Designing a minibinder against a bacterial transposase

The target is a bacterial transposase, or possibly one domain of it: MKHVVDKMLDKHQKLVHSEGVKILSHTQREIDEWVQHTVTIEGCDAPFKFRRTKKYRSLQGHKVNMTYYPETETVAGFDFEVMKVVRIKRF

The starting binder: DEDEIFYAFVRLARLLGDTELLDEFADIFDNEDEDEEENREKFRKVFRKLKRKVERVAESKSESERRELELAMRKFDRLMHRYLNQ

Backbone model:
Amino acid sequence: MKHVVDKMLDKHQKLVHSEGVKILSHTQREIDEWVQHTVTIEGCDAPFKFRRTKKYRSLQGHKVNMTYYPETETVAGFDFEVMKVVRIKRF
Amino acid sequence: DEDEIFYAFVRLARLLGDTELLDEFADIFDNEDEDEEENREKFRKVFRKLKRKVERVAESKSESERRELELAMRKFDRLMHRYLNQ
């Protein structure tokens, strides 16, 4: 039987690293002191989201390397899959 | 190295259920100031906030969960010291 600690780690999905992924869209919404970034990629319906204090030059049409994990977002009682981006850099 | 620090921090933020703290940490790396002293102070501030959060959350956790948080925090602390002293 796995240790309790190992079970907790298994429940938390592992970080995913994707290299050279083309960004289809990049939206940036200012909310207070943050900029909410949302990107989409080909072949994945879930949006990739992260917050930063600055706007970026649009990533649309560019390839990036990303590190992210899936997260559930509840909107109006409905659960949606969202990818929480930890790190994103142009390829 | 830098990836290792990100992974360690993300693990802590997920264990705490605090995605805002994750964004604060990542923002420092993405918007790194040319003034190294200001960057170090930003990391110290996030580190202190993280430590206080770990202590608060640990009060409501089982012994095994507390131990996991402490181990993860110790690992992060070690990595952060190494990174800042490069």

All structures and binding outcomes here are predicted by a model rather than measured.

Q: The starting binder is the baseline. Its Glu2 forms a salt bridge with target Arg87, and its Val10 rests against target Leu15, Tyr69 and Val86. What does p.Glu2Tyr/p.Val10Tyr do?

A: The pair is computed to be unfavorable. Tyr2 packs against Arg87 without a salt bridge, Tyr10 misses Val86, and binder Arg14 loses Tyr69. The ring may be too bulky at position 10, but either change could be responsible.

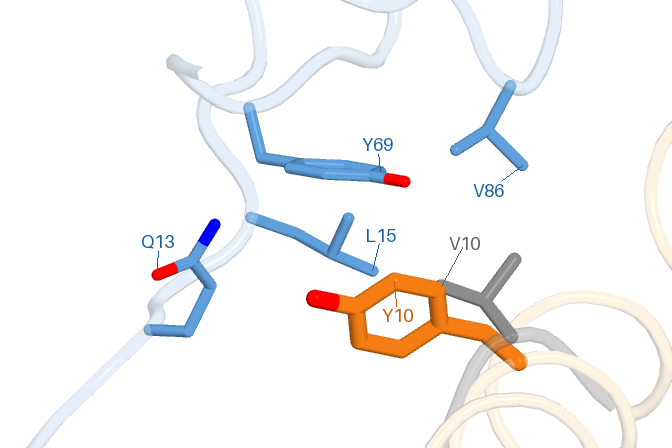
The p.Val10Tyr change beside target Leu15, Tyr69 and Val86, with the old side chain gray, the new one orange and target residues blue. Throughout, dashed lines are the polar contacts of just the one model drawn; the description keeps to bonds found in a majority of the models.

Q: Binder Leu15 grazes target His12, while binder Asp27 packs against target Arg52 and Thr53 and hydrogen-bonds to the latter. How does p.Leu15Asn/p.Asp27Glu fare?

A: It ties with the baseline. Asn15 reaches target Met8 and Lys11, and Glu27 preserves the aspartate's contacts, suggesting that either acid fits. Gains elsewhere may be offset by losses, including binder Val10's contact with target Tyr69.

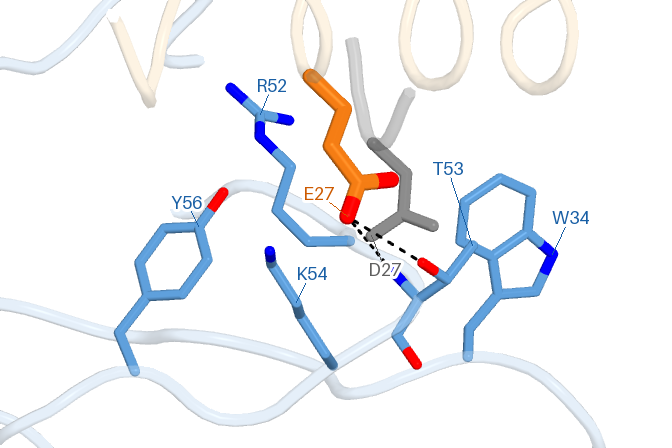
The p.Asp27Glu change with target Arg52 and Thr53.

Q: What about p.Glu2Leu alone, replacing the binder acid that pairs with target Arg87?

A: The score hardly moves. Leu2 lies against Arg87 with no charge to offer, so this salt bridge appears dispensable.

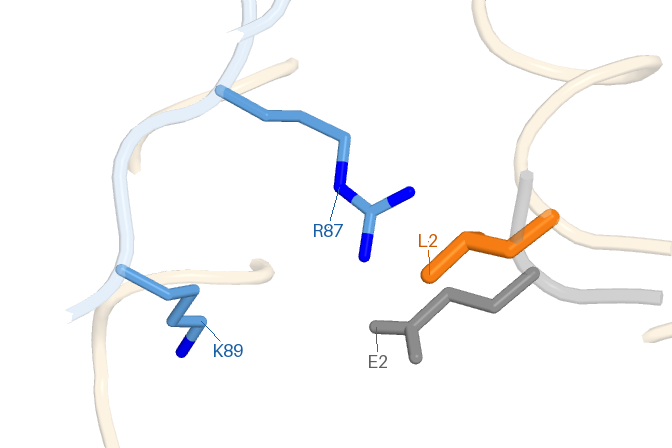
The p.Glu2Leu change with target Arg87 and Lys89.

Q: Leu22, in the binder's second helix, contacts target Tyr69 and Val86. What follows from p.Leu22Ile?

A: This design is superior by the score and becomes the baseline. Ile22 keeps both contacts and adds target Lys84, while binder Thr19 gains a hydrogen bond to target Glu71. Branching closer to the backbone probably fits this patch of strands more snugly.

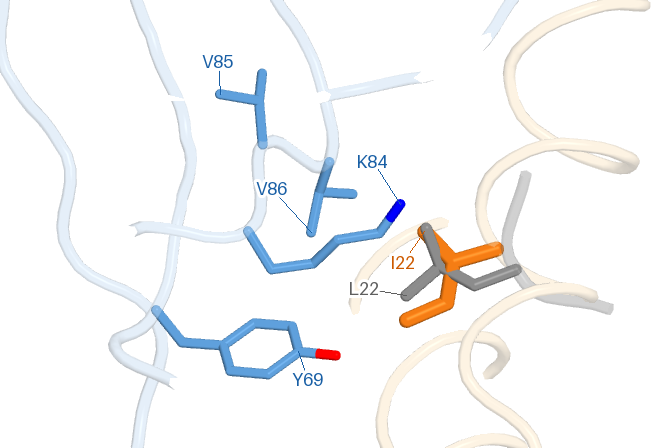
The p.Leu22Ile change with target Tyr69, Lys84 and Val86.

Q: Phe29, further along that helix, has no lasting contact with the target. Does p.Phe29Met matter?

A: The computed effect is neutral, and the baseline stays. Met29 finds no stable partner either, and the loss of some packing by binder Glu2 and Asp30 seems to cost little.

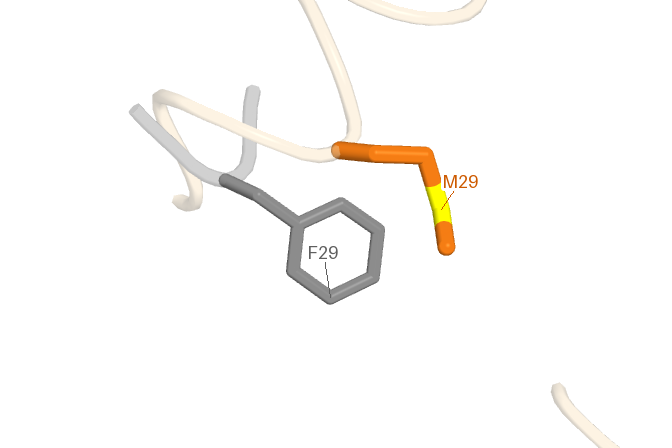
The p.Phe29Met change, with no target residue near enough to draw.

Q: Binder Asp23 packs against target Trp34 and Arg51, hydrogen-bonds to the Arg51 backbone, and forms salt bridges with Arg51, Arg52 and Lys84. What happens with p.Asp23Gln?

A: It is computed to be strongly unfavorable. Gln23 hydrogen-bonds to target Arg52 and the backbones of Arg51 and Val85, but the salt bridges vanish, and binder Ile22 loses Lys84. A neutral amide probably cannot replace a negative charge among these basic side chains.

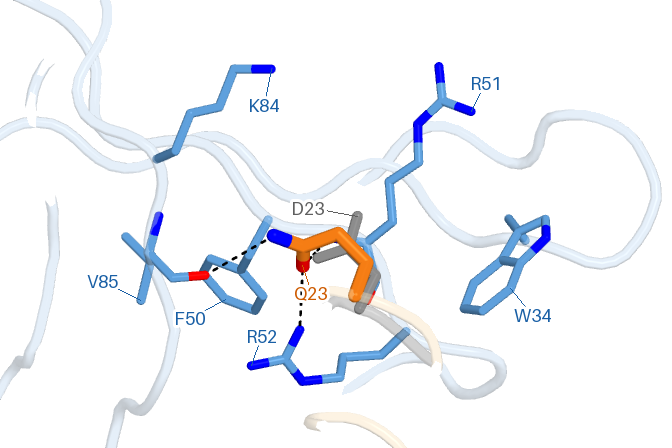
The p.Asp23Gln change with target Arg51, Arg52, Lys84 and Val85.

Q: Binder Glu2 pairs with target Arg87, and Asp23 with target Arg51, Arg52 and Lys84. How does p.Glu2Ile/p.Asp23Val compare?

A: It is far inferior by the score, and the model cannot place the binder reliably, so no new contacts can be described. The earlier single changes point to the loss of Asp23 as the likelier cause, though this design does not isolate it.

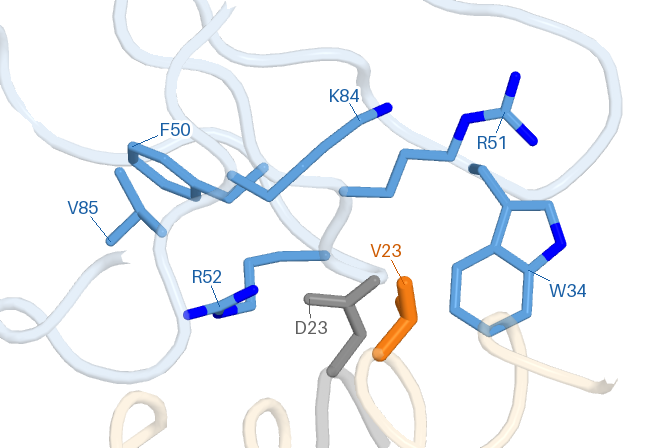
The p.Asp23Val change with target Trp34, Arg51, Arg52 and Lys84.

Q: Arg14, in the binder's first helix, hydrogen-bonds to the backbone of target Lys11 and Gln13 and lies against His12, Gln13 and Tyr69. What does p.Arg14Pro bring?

A: The change is computed to be unfavorable. Pro14 still touches His12 and Tyr69, but the hydrogen bonds go, as does the one from binder Thr19 to target Glu71. Proline cannot donate a hydrogen bond and may also strain the helix.

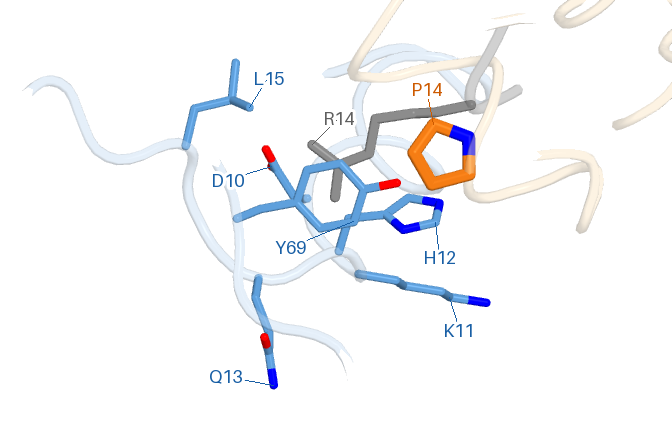
The p.Arg14Pro change with target Lys11, His12, Gln13 and Tyr69.

Q: Binder Asp30 has a salt bridge to target Arg52 and a hydrogen bond to Tyr56, while Glu2 pairs with target Arg87. What comes of p.Glu2Val/p.Asp30Glu?

A: The design scores level with the baseline. Val2 only brushes Arg87, while Glu30 keeps both the salt bridge and the hydrogen bond. Position 30 apparently accommodates a longer acid.

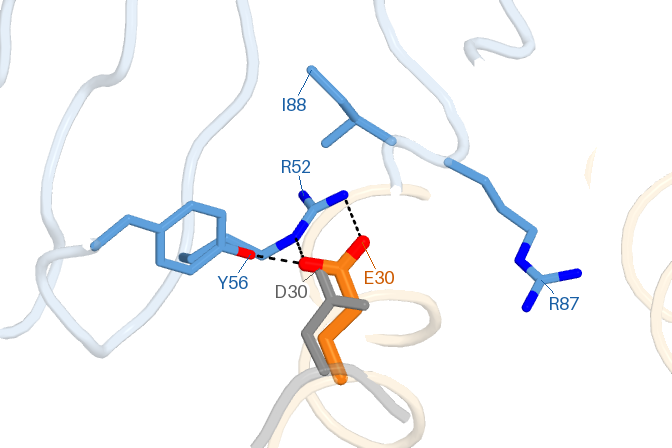
The p.Asp30Glu change with target Arg52 and Tyr56.

Q: How does p.Arg14Gln fare, replacing the binder arginine that touches target Tyr69 and bonds to the backbone of Lys11 and Gln13?

A: The score is essentially unchanged. Gln14 gives up Lys11 and Tyr69 but retains the Gln13 hydrogen bond and packing against target His12. Set beside proline, this suggests that a helix-compatible hydrogen-bond donor suffices, charged or not.

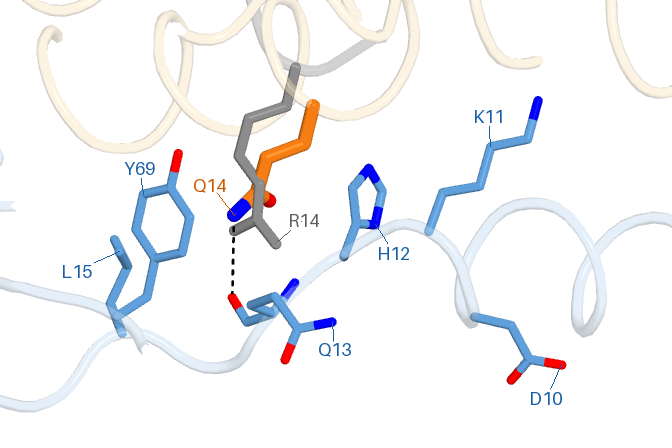
The p.Arg14Gln change with target Lys11, His12, Gln13 and Tyr69.

Q: Binder Ile22 sits against target Tyr69, Lys84 and Val86, and Asp30 bonds to target Arg52 and Tyr56. What is the effect of p.Ile22Leu/p.Asp30Gly?

A: Together they are computed to be highly unfavorable. Leu22 retains only Tyr69, and Gly30 scarcely reaches Tyr56. Binder Asp23 also loses its Arg52 salt bridge and its bond to the target Arg51 backbone, and a new salt bridge from binder Glu34 to target Lys54 does not compensate. Undoing a favorable change while removing an acid plausibly loosens the second helix's hold.

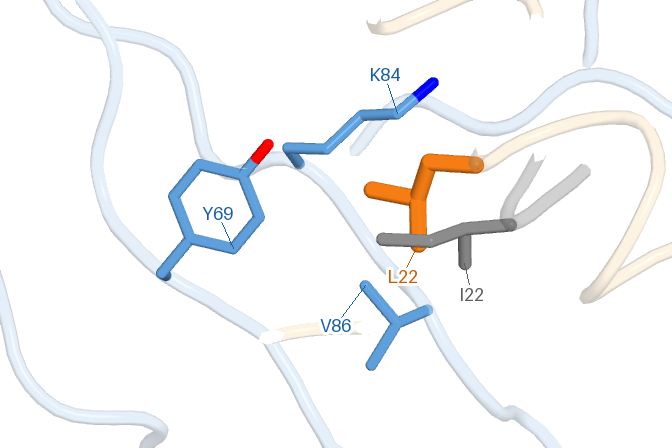
The p.Ile22Leu change with target Tyr69, Lys84 and Val86.

Q: Binder Glu20 forms a salt bridge with target Arg51. Where does p.Glu20Met leave the design?

A: It is on a par with the baseline. Met20 packs against target Trp34 and Arg51, perhaps making up for the lost charge pair.

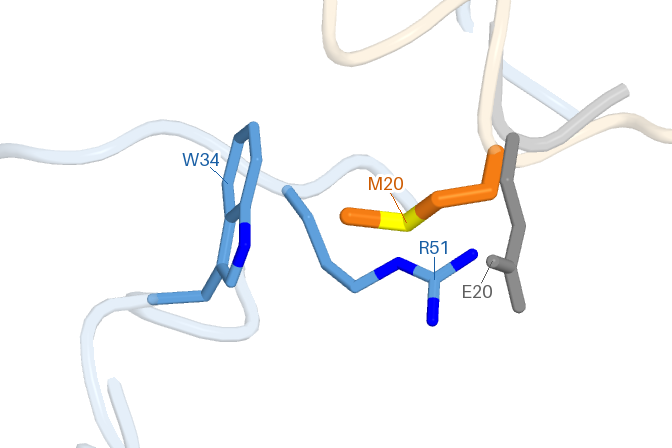
The p.Glu20Met change with target Trp34 and Arg51.

Q: Binder Phe6 lies against target Val86 and Arg87, and Ala26 makes only glancing contact with target Arg52 and Val86. What does p.Phe6Met/p.Ala26Gly do?

A: The pair is computed to be favorable and joins Ile22 in the baseline. Met6 adds target Thr67, while Gly26 remains barely in contact. Binder Phe29 and Asp30 now reach target Arg87, and Asp30 hydrogen-bonds to the backbone of target Ile88, although binder Asp3 loses its Arg87 salt bridge. The slimmer residues may let the helices settle closer, but neither change is tested alone.

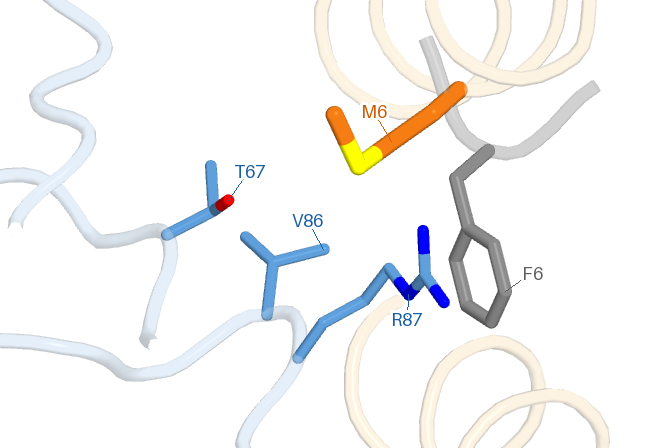
The p.Phe6Met change with target Thr67, Val86 and Arg87.

Q: In this baseline, binder Asp23 contacts target Trp34 and Arg51 and forms salt bridges with Arg52 and Lys84. What about p.Asp23Leu?

A: By the score it is greatly inferior, with no trustworthy binding arrangement predicted. Leucine resembles aspartate in shape but offers neither charge nor side-chain hydrogen bonding, which again suggests that this site needs the acid.

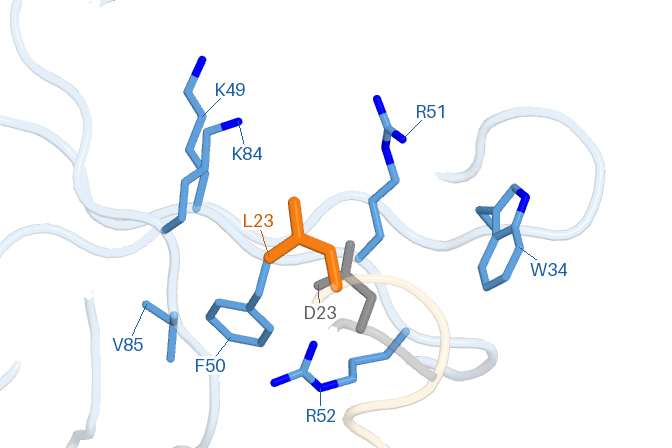
The p.Asp23Leu change with target Trp34, Arg51, Arg52 and Lys84.

Q: Glu68, in the binder's fourth helix, touches target Val5. Does p.Glu68Ile make a difference?

A: The score shows little difference. Ile68 holds no persistent contact with the target, so this position is probably peripheral.

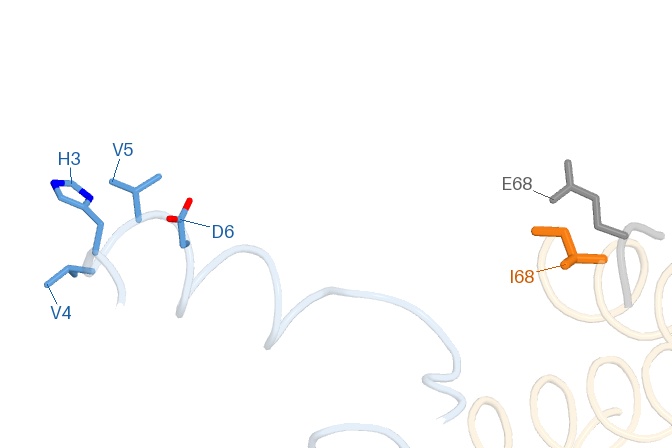
The p.Glu68Ile change with target Val4, Val5 and Asp6.

Q: Binder Val10 packs against target Leu15, Tyr69 and Val86. What results from p.Val10Pro?

A: It is computed to be about neutral, leaving the baseline in place. Pro10 keeps Leu15 and Val86. Binder Met6 loses target Thr67 and Val86, but binder Arg11 gains hydrogen bonds to the backbone of target Leu9 and Gln13. These shifts may balance, with proline compact enough to stand in for valine.

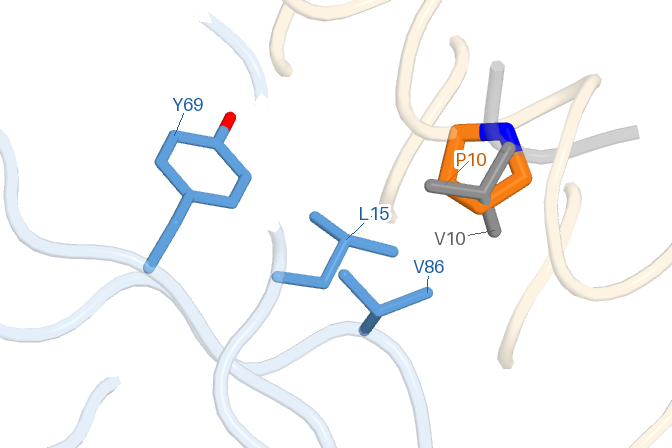
The p.Val10Pro change with target Leu15, Tyr69 and Val86.

Q: With Met6 and Gly26 present, binder Phe29 rests against target Arg87. How does p.Phe29Met fare in this setting?

A: It is superior by the score and is carried forward. Met29 contacts target Val86 as well as Arg87, binder Asp3 regains its Arg87 salt bridge, and binder Asn31 hydrogen-bonds to target Lys54. The same change was neutral earlier, so methionine's flexibility probably helps only once position 29 reaches the target.

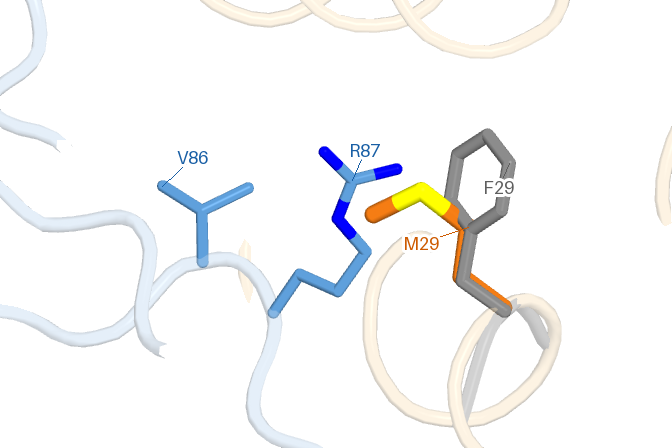
The p.Phe29Met change with target Val86 and Arg87.

The best design overall carries p.Phe6Met/p.Leu22Ile/p.Ala26Gly/p.Phe29Met. It is far superior to the start by the score, and its interface is predicted with confidence.

Its sequence: DEDEIMYAFVRLARLLGDTELIDEFGDIMDNEDEDEEENREKFRKVFRKLKRKVERVAESKSESERRELELAMRKFDRLMHRYLNQ

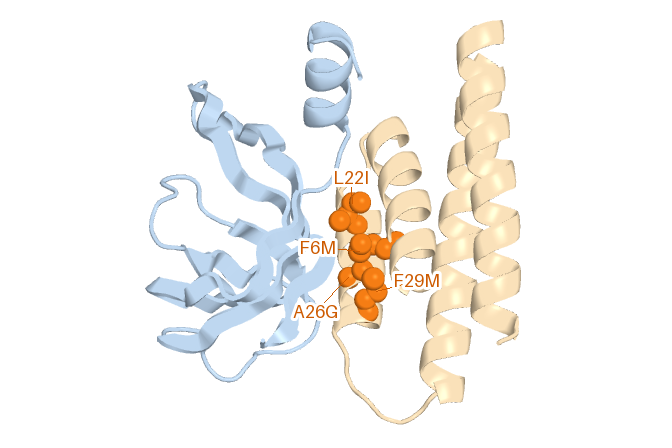
The final complex, with the target pale blue, the binder pale orange and side chains that differ from the start as orange spheres.

The predictions favor a binder whose first two helices combine acidic anchors with close nonpolar packing. The clearest preference is for Asp23, facing target Arg51, Arg52 and Lys84. Binder positions 27 and 30, near target Arg52 and Thr53, appear to accept aspartate or glutamate. Around target Val86, the preferred binder residues are Ile22, Met6 together with Gly26, and, in that setting, Met29. A compact side chain suits binder position 10, against target Leu15, and a hydrogen-bond donor suits position 14, by the target Gln13 backbone. Binder positions 2, 20 and 68 tolerate the nonpolar residues tested there alone.

The predictions argue against uncharged residues at binder position 23 and proline at 14. Tyrosine at 10 and glycine at 30 are also suspect, though each appears only alongside another change.